User: How does a binder grip a site of small hydrophobic side chains and exposed backbone, which calls for both close packing and hydrogen bonds? The target is a DinB family protein from Mucilaginibacter.

Target: MSNLHTIQFEPIFSEVFDTFKVFKSLSVVTVTCMPPGTSKNIWQILNHLILWQENELSLAEGKKTEKHFSEIDTWIKTELPNEQSDIDNAVRIFDNQISKIKTIASTLSLSELDFELKFRKILDMSTHLSFHLGEIVLLRRQCGNYPMPEDMQAFLEKD

Starting 80-residue minibinder: SNYSDEELAAKAKKLAELAEAADKGKDVNPEFVEAYDKLAEEAKDAKSVNAIGDLVLEKYPGIPLKALVKVVNALWRKVQ

Folding the sequences together gives this model.
Amino acid sequence: MSNLHTIQFEPIFSEVFDTFKVFKSLSVVTVTCMPPGTSKNIWQILNHLILWQENELSLAEGKKTEKHFSEIDTWIKTELPNEQSDIDNAVRIFDNQISKIKTIASTLSLSELDFELKFRKILDMSTHLSFHLGEIVLLRRQCGNYPMPEDMQAFLEKD
Amino acid sequence: SNYSDEELAAKAKKLAELAEAADKGKDVNPEFVEAYDKLAEEAKDAKSVNAIGDLVLEKYPGIPLKALVKVVNALWRKVQ
């Protein structure tokens, strides 16, 4: 067996989808807080991520081949969930999407026909998630419900 | 308090309407201004929107969700 065809991409991507616990223990108050100068709340950002990732995963899985995708259409207009279970379900959907991305990465091979497409979609989703995680961290800090930098190590180590 | 859960929910809804009306500079019922000002005083040392949410839910356990969000956001902006 040749190791030239078995590069393990899972370790390469294992930490790039870390959410830094920004979606743990969300409540209606947490996801709807809007400090002055904000245009989107966490409920809207979470749903945007889900819709965006659904499209990217469909392309990576070969279920969609068209380029007709409007990023603007992934922003929901409603500003709050109907109930707490809507939040819990959205987080579960998001987590399942992350698991699907990691599964694609764990089976990624340089020799497969659609390698470049899958690699680009993993990278695009990682970059897009990181951008919006920054927004969520800022929103939560401005609303008093996320640790400041000096407290992050202890926060992340608590399981 | 001697108010029923339904009476508390109605008061909470009117409190949310007051918070929204006050942001727009409209005349408000004096009874609800006093309740809102009392909440703002109790929330003045809150360190998070979650603490304000807990305070409002303790006083108005039947509060409709939309009203809760409006009151909590208004109080957080007021006490910063």

Advisor: It begins by offering both, mainly from helices 3 and 4. All structures and binding outcomes here are computed, not measured.

User: The first round changes L to V at position 65, which rests against target V28. Does binding improve?

Advisor: No, predicted binding is neither better nor worse. Valine meets target L80 instead, perhaps an even trade. The starting sequence remains the working design.

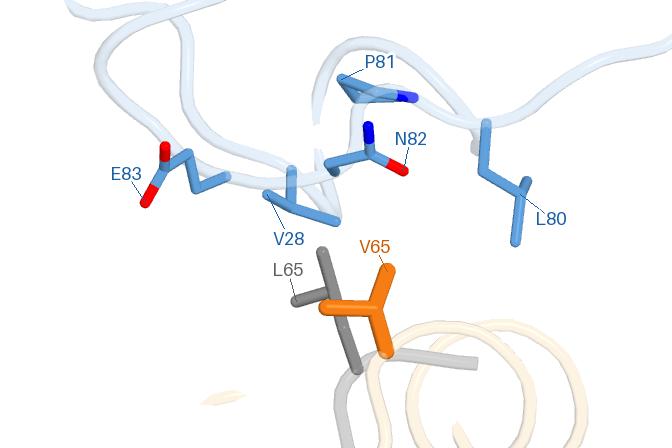
L (gray) to V (orange) at position 65, with target V28 and L80 in blue. Here and below, any dashes link polar atoms that lie close in one sampled model; a bond that most other predictions lack is treated as absent in the text.

User: Take V to L at 49, R to E at 77 and Q to M at 80. V49 sits among target V29, C33 and C143, R77 hydrogen-bonds to target M34's backbone, and Q80 grazes target Q142. Does this outperform the working design?

Advisor: No, it is predicted to underperform badly. No reliable bound structure emerges, so contacts cannot say why.

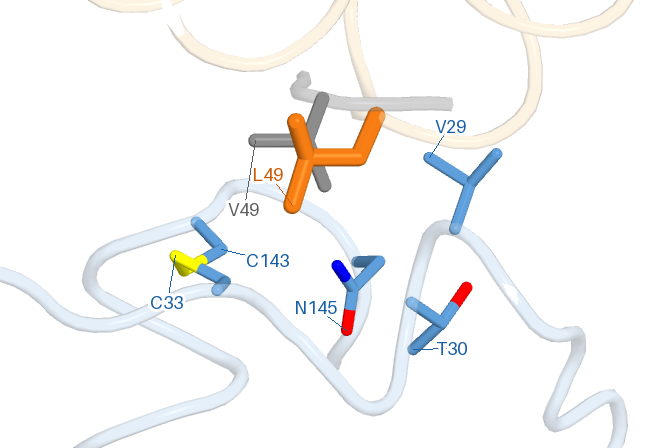
V to L at 49, near target V29, C33 and C143.

User: What would you expect from S to T at 48, V to Y at 69 and N to D at 73? S48 touches target G144, V69 touches target T32, and N73 hydrogen-bonds to the target backbone at T32 and M34.

Advisor: Much weaker predicted binding, with the binder's placement uncertain. Aspartate lacks asparagine's hydrogen-bond donor, which may contribute.

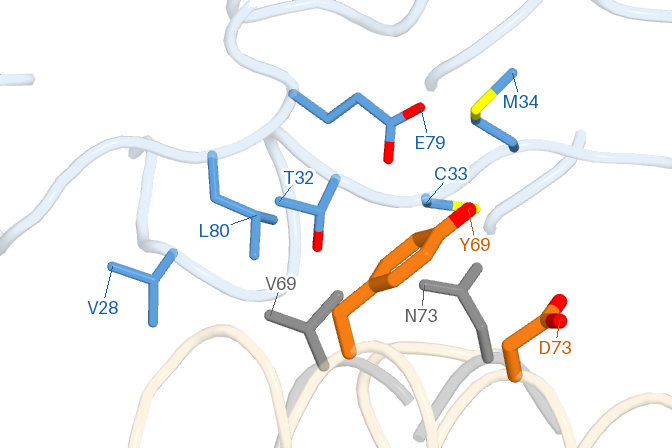
V to Y at 69 and N to D at 73, near target T32 and M34.

User: Imagine V to E at 69, W to Y at 76 and R to Q at 77. The originals touch target T32, Q142 with C143, and M34, respectively. How would affinity compare?

Advisor: Predicted affinity is far lower. Without a dependable structure, no single mutation can be blamed.

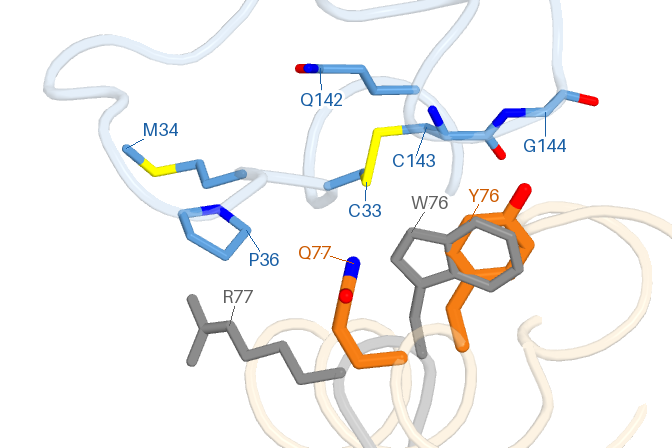
W to Y at 76 and R to Q at 77, near target M34, Q142 and C143.

User: Is G to I at 53 with L to A at 68 worse? G53 skims target V29, and L68 leans on it.

Advisor: Yes, predicted binding is far worse, with no clear docking arrangement. Crowding at 53 or a cavity at 68 could spoil the fit.

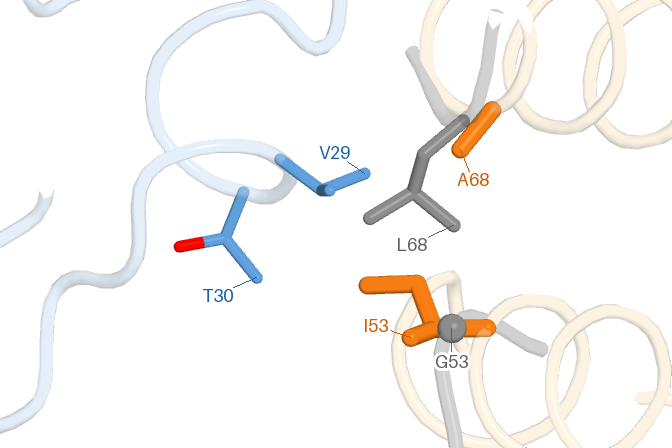
G to I at 53 and L to A at 68, near target V29 and T30.

User: Is K to R at 11 with N to D at 50 an improvement? K11 has no lasting target contact, while N50 hydrogen-bonds to target T30 and N145.

Advisor: Yes, a predicted improvement, and both join the working design. D50 keeps those partners. Its carboxylate may accept hydrogen bonds more strongly, though neither mutation is tested alone.

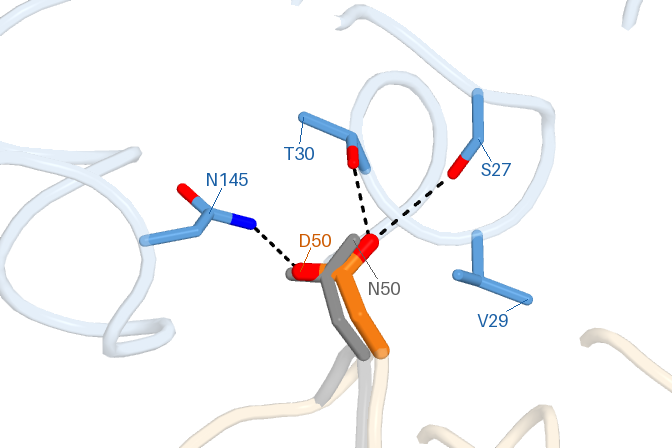
N to D at 50, near target S27, T30 and N145.

User: Consider K to Q at 47, which brushes target G144, and N to F at 73, which bonds to the target backbone at T32 and M34. Is it fair to say this performs better?

Advisor: No, its computed performance is much poorer. F73 lies against target T32 and C33, but the ring cannot hydrogen-bond, and binder R77 also loses its bond to target M34. Those losses probably outweigh the packing.

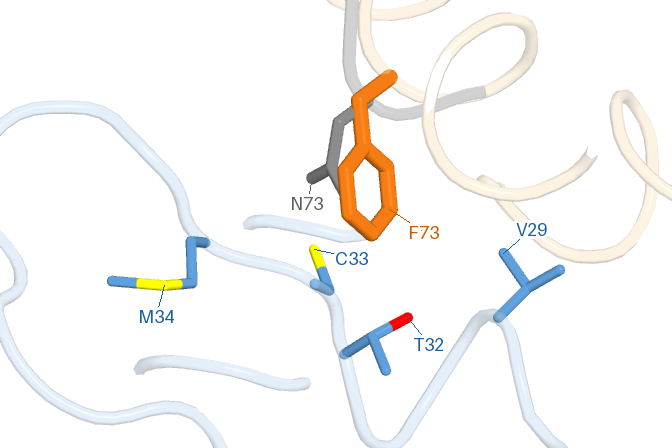
N to F at 73, near target T32, C33 and M34.

User: What, if anything, should K to E at 13 do? This helix 1 lysine makes no stable target contact.

Advisor: It is expected to strengthen binding, and is carried forward. E13 makes none either, so contacts do not explain the gain.

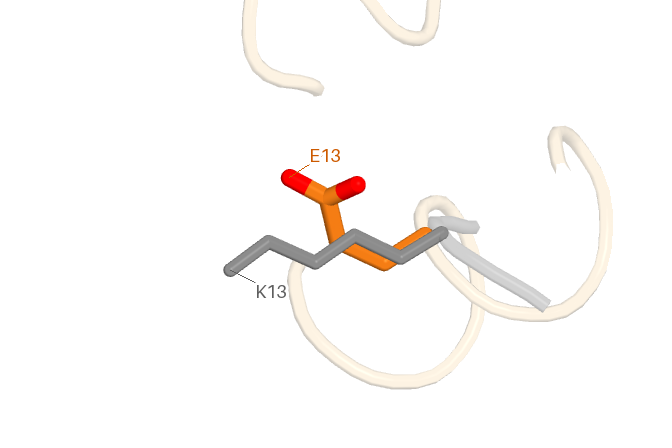
K to E at 13, with no target residue nearby.

User: Picture K to H at 47, V to I at 72 and N to W at 73. K47 grazes target G144, V72 meets target V29, and N73 bonds to target T32 and M34. Where would affinity stand?

Advisor: Far lower, by prediction, with no trustworthy placement. Losing N73's small amide is one plausible cause.

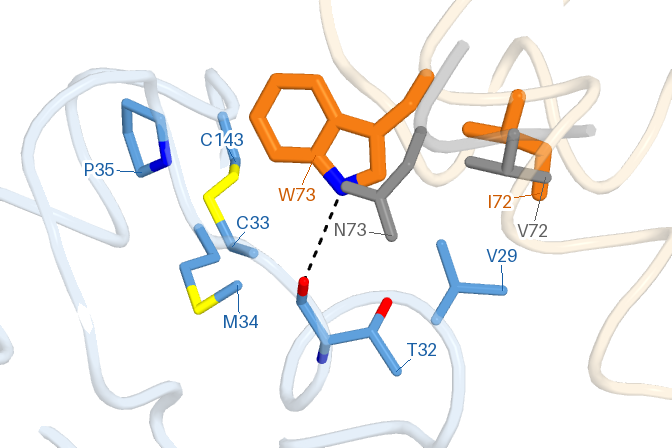
N to W at 73 and V to I at 72, near target V29, T32 and M34.

User: Is binding worse with L to T at 18, K to E at 26 and I to V at 63? None consistently touches the target.

Advisor: No, it is predicted to be better, and all three enter the working design. The replacements also lack steady target contacts, leaving the gain unexplained.

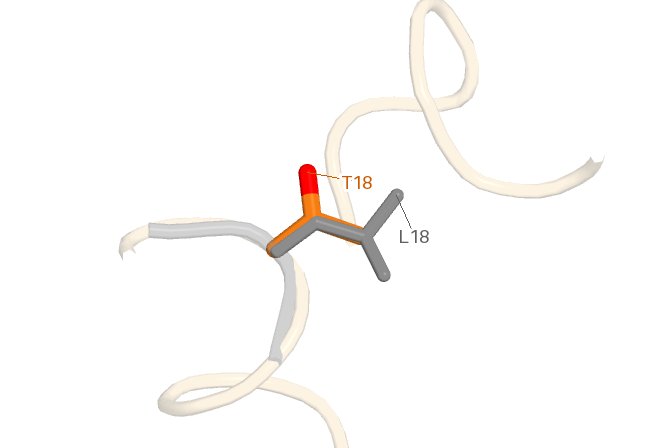
L to T at 18, with no target residue nearby.

User: Do L to F at 65 and K to Q at 66 improve binding? L65 contacts target V28, and K66 just reaches target L80.

Advisor: No, the prediction is a regression. F65 keeps target V28 and adds N82 and E83, while Q66 stays marginal. These broader contacts do not explain the loss.

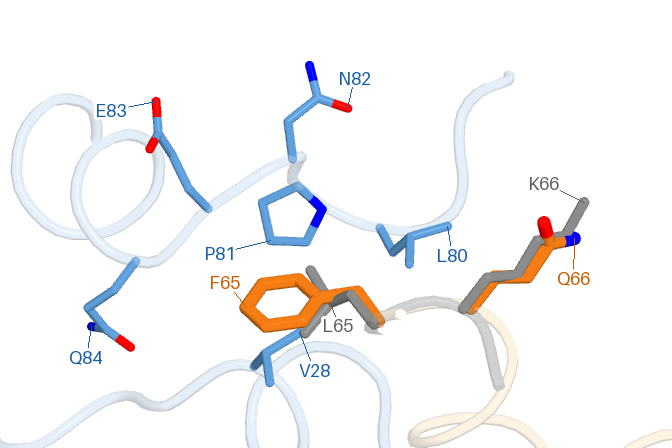
L to F at 65 and K to Q at 66, near target V28, L80, N82 and E83.

User: Does D to E at 23, a position without regular target contact, outperform the working design?

Advisor: No, predicted performance is on par, plausibly because the charge is unchanged and still off the interface. D23 stays.

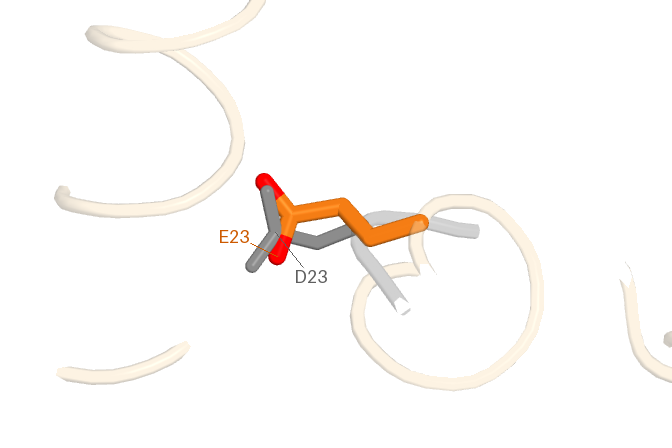
D to E at 23, with no target residue nearby.

User: What do you expect from V to A at 49? The valine nestles against target C33 and C143, bonding backbone to backbone with the latter.

Advisor: Probably nothing: modelled binding is about the same. Alanine loses the packing on target C143 but keeps the C33 contact and backbone bond, which seemingly suffice. V49 stays.

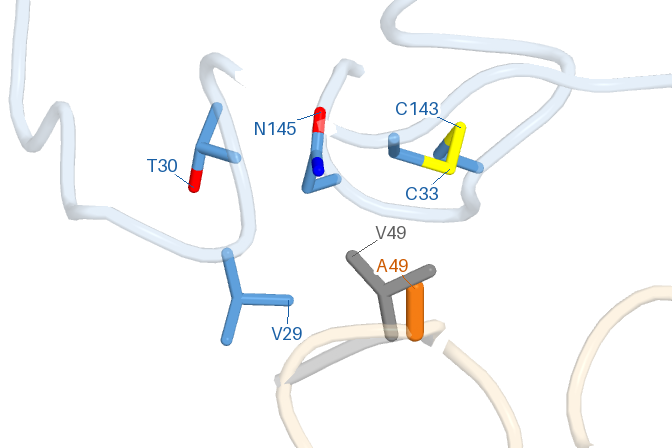
V to A at 49, near target C33 and C143.

User: Imagine D to H at 50, K to Y at 66 and R to F at 77. D50 now bonds to target S27, T30 and N145, K66 skims target L80, and R77 bonds to target M34. How would affinity compare?

Advisor: Computed affinity is much lower. H50 loses target N145, F77 trades its hydrogen bond for packing along target C33 to P36, and binder N73 loses its bond to target T32. The thinner polar network is a likely reason.

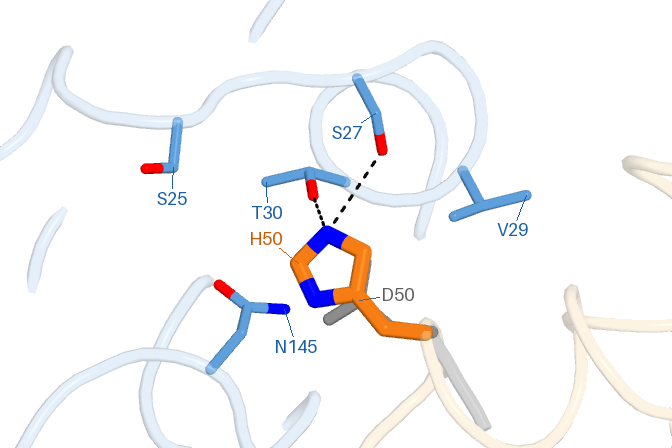
D to H at 50, near target S27, T30 and N145.

User: Is a round of K to H at 47, D to V at 50 and N to R at 73 worse? K47 brushes target G144, D50 holds target S27, T30 and N145, and N73 holds target T32 and M34.

Advisor: Yes, predicted binding is worse. R73 keeps the bond to target T32 and gains a salt bridge with target E79, but merely rests on M34. V50 hardly reaches the target. Lost hydrogen bonds may again be responsible.

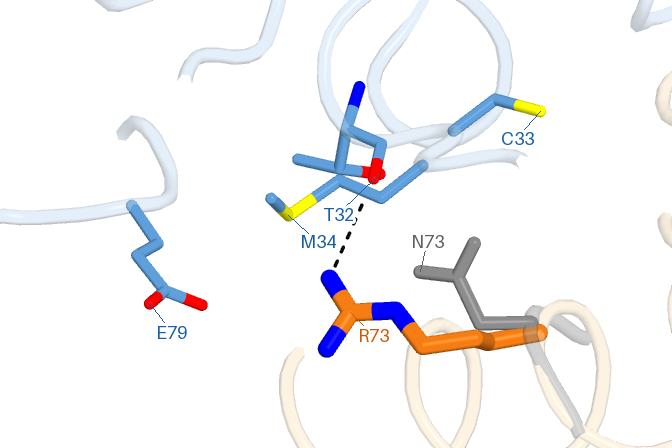
N to R at 73, near target T32, M34 and E79.

User: Is V to R at 49, where valine contacts target C33 and C143, an improvement?

Advisor: No, it is a large predicted regression. Arginine adds hydrogen bonds to target V29 and T32, but binder N73 loses its backbone partners and binder D50 loses target S27. The long side chain seems to disturb the surrounding interface.

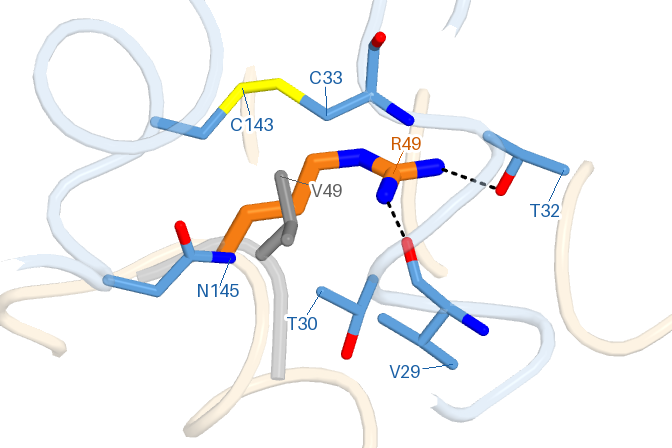
V to R at 49, near target V29, T32, C33 and C143.

User: Does V to L at 49 alone, in that spot against target C33 and C143, outperform the working design?

Advisor: No, it is predicted to fall far short. Leucine gains contact with target V29, but binder V72 loses it, and binder N73's bond to target T32 disappears. With alanine tolerated and arginine not, size is the likely limit. This mutation could also account for the second round.

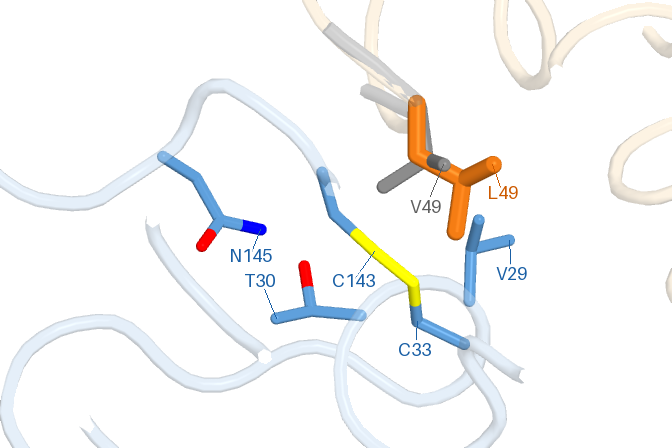
V to L at 49, near target V29, C33 and C143.

User: Which design is best overall?

Advisor: The working design, predicted to bind far better than the start, with a confidently modelled interface. It carries K to R at 11, K to E at 13, L to T at 18, K to E at 26, N to D at 50 and I to V at 63.

Final design: SNYSDEELAARAEKLAETAEAADKGEDVNPEFVEAYDKLAEEAKDAKSVDAIGDLVLEKYPGVPLKALVKVVNALWRKVQ

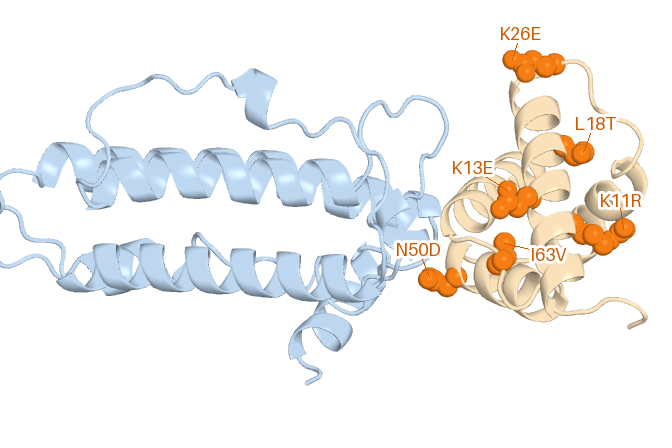
The final complex, with the target pale blue, the binder pale orange and mutated side chains as orange spheres.

User: What does this target want from a binder?

Advisor: The predictions favor a small side chain at binder position 49, valine or alanine, with its backbone bonded to target C143. They favor hydrogen bonds nearby: D50 to target S27, T30 and N145, N73 to the target backbone at T32 and M34, R77 to that of M34, and W76 to that of Q142. Aliphatic residues supply the packing, with L68 and V72 on target V29, V69 on target T32, and leucine or valine at 65. Most of these preferences rest on combined mutations, and some gains arise outside the interface for unclear reasons.

The predictions argue against bulk at 49 and against trading the hydrogen bonds at 50, 73 or 77 for hydrophobic surface, even when new contacts appear.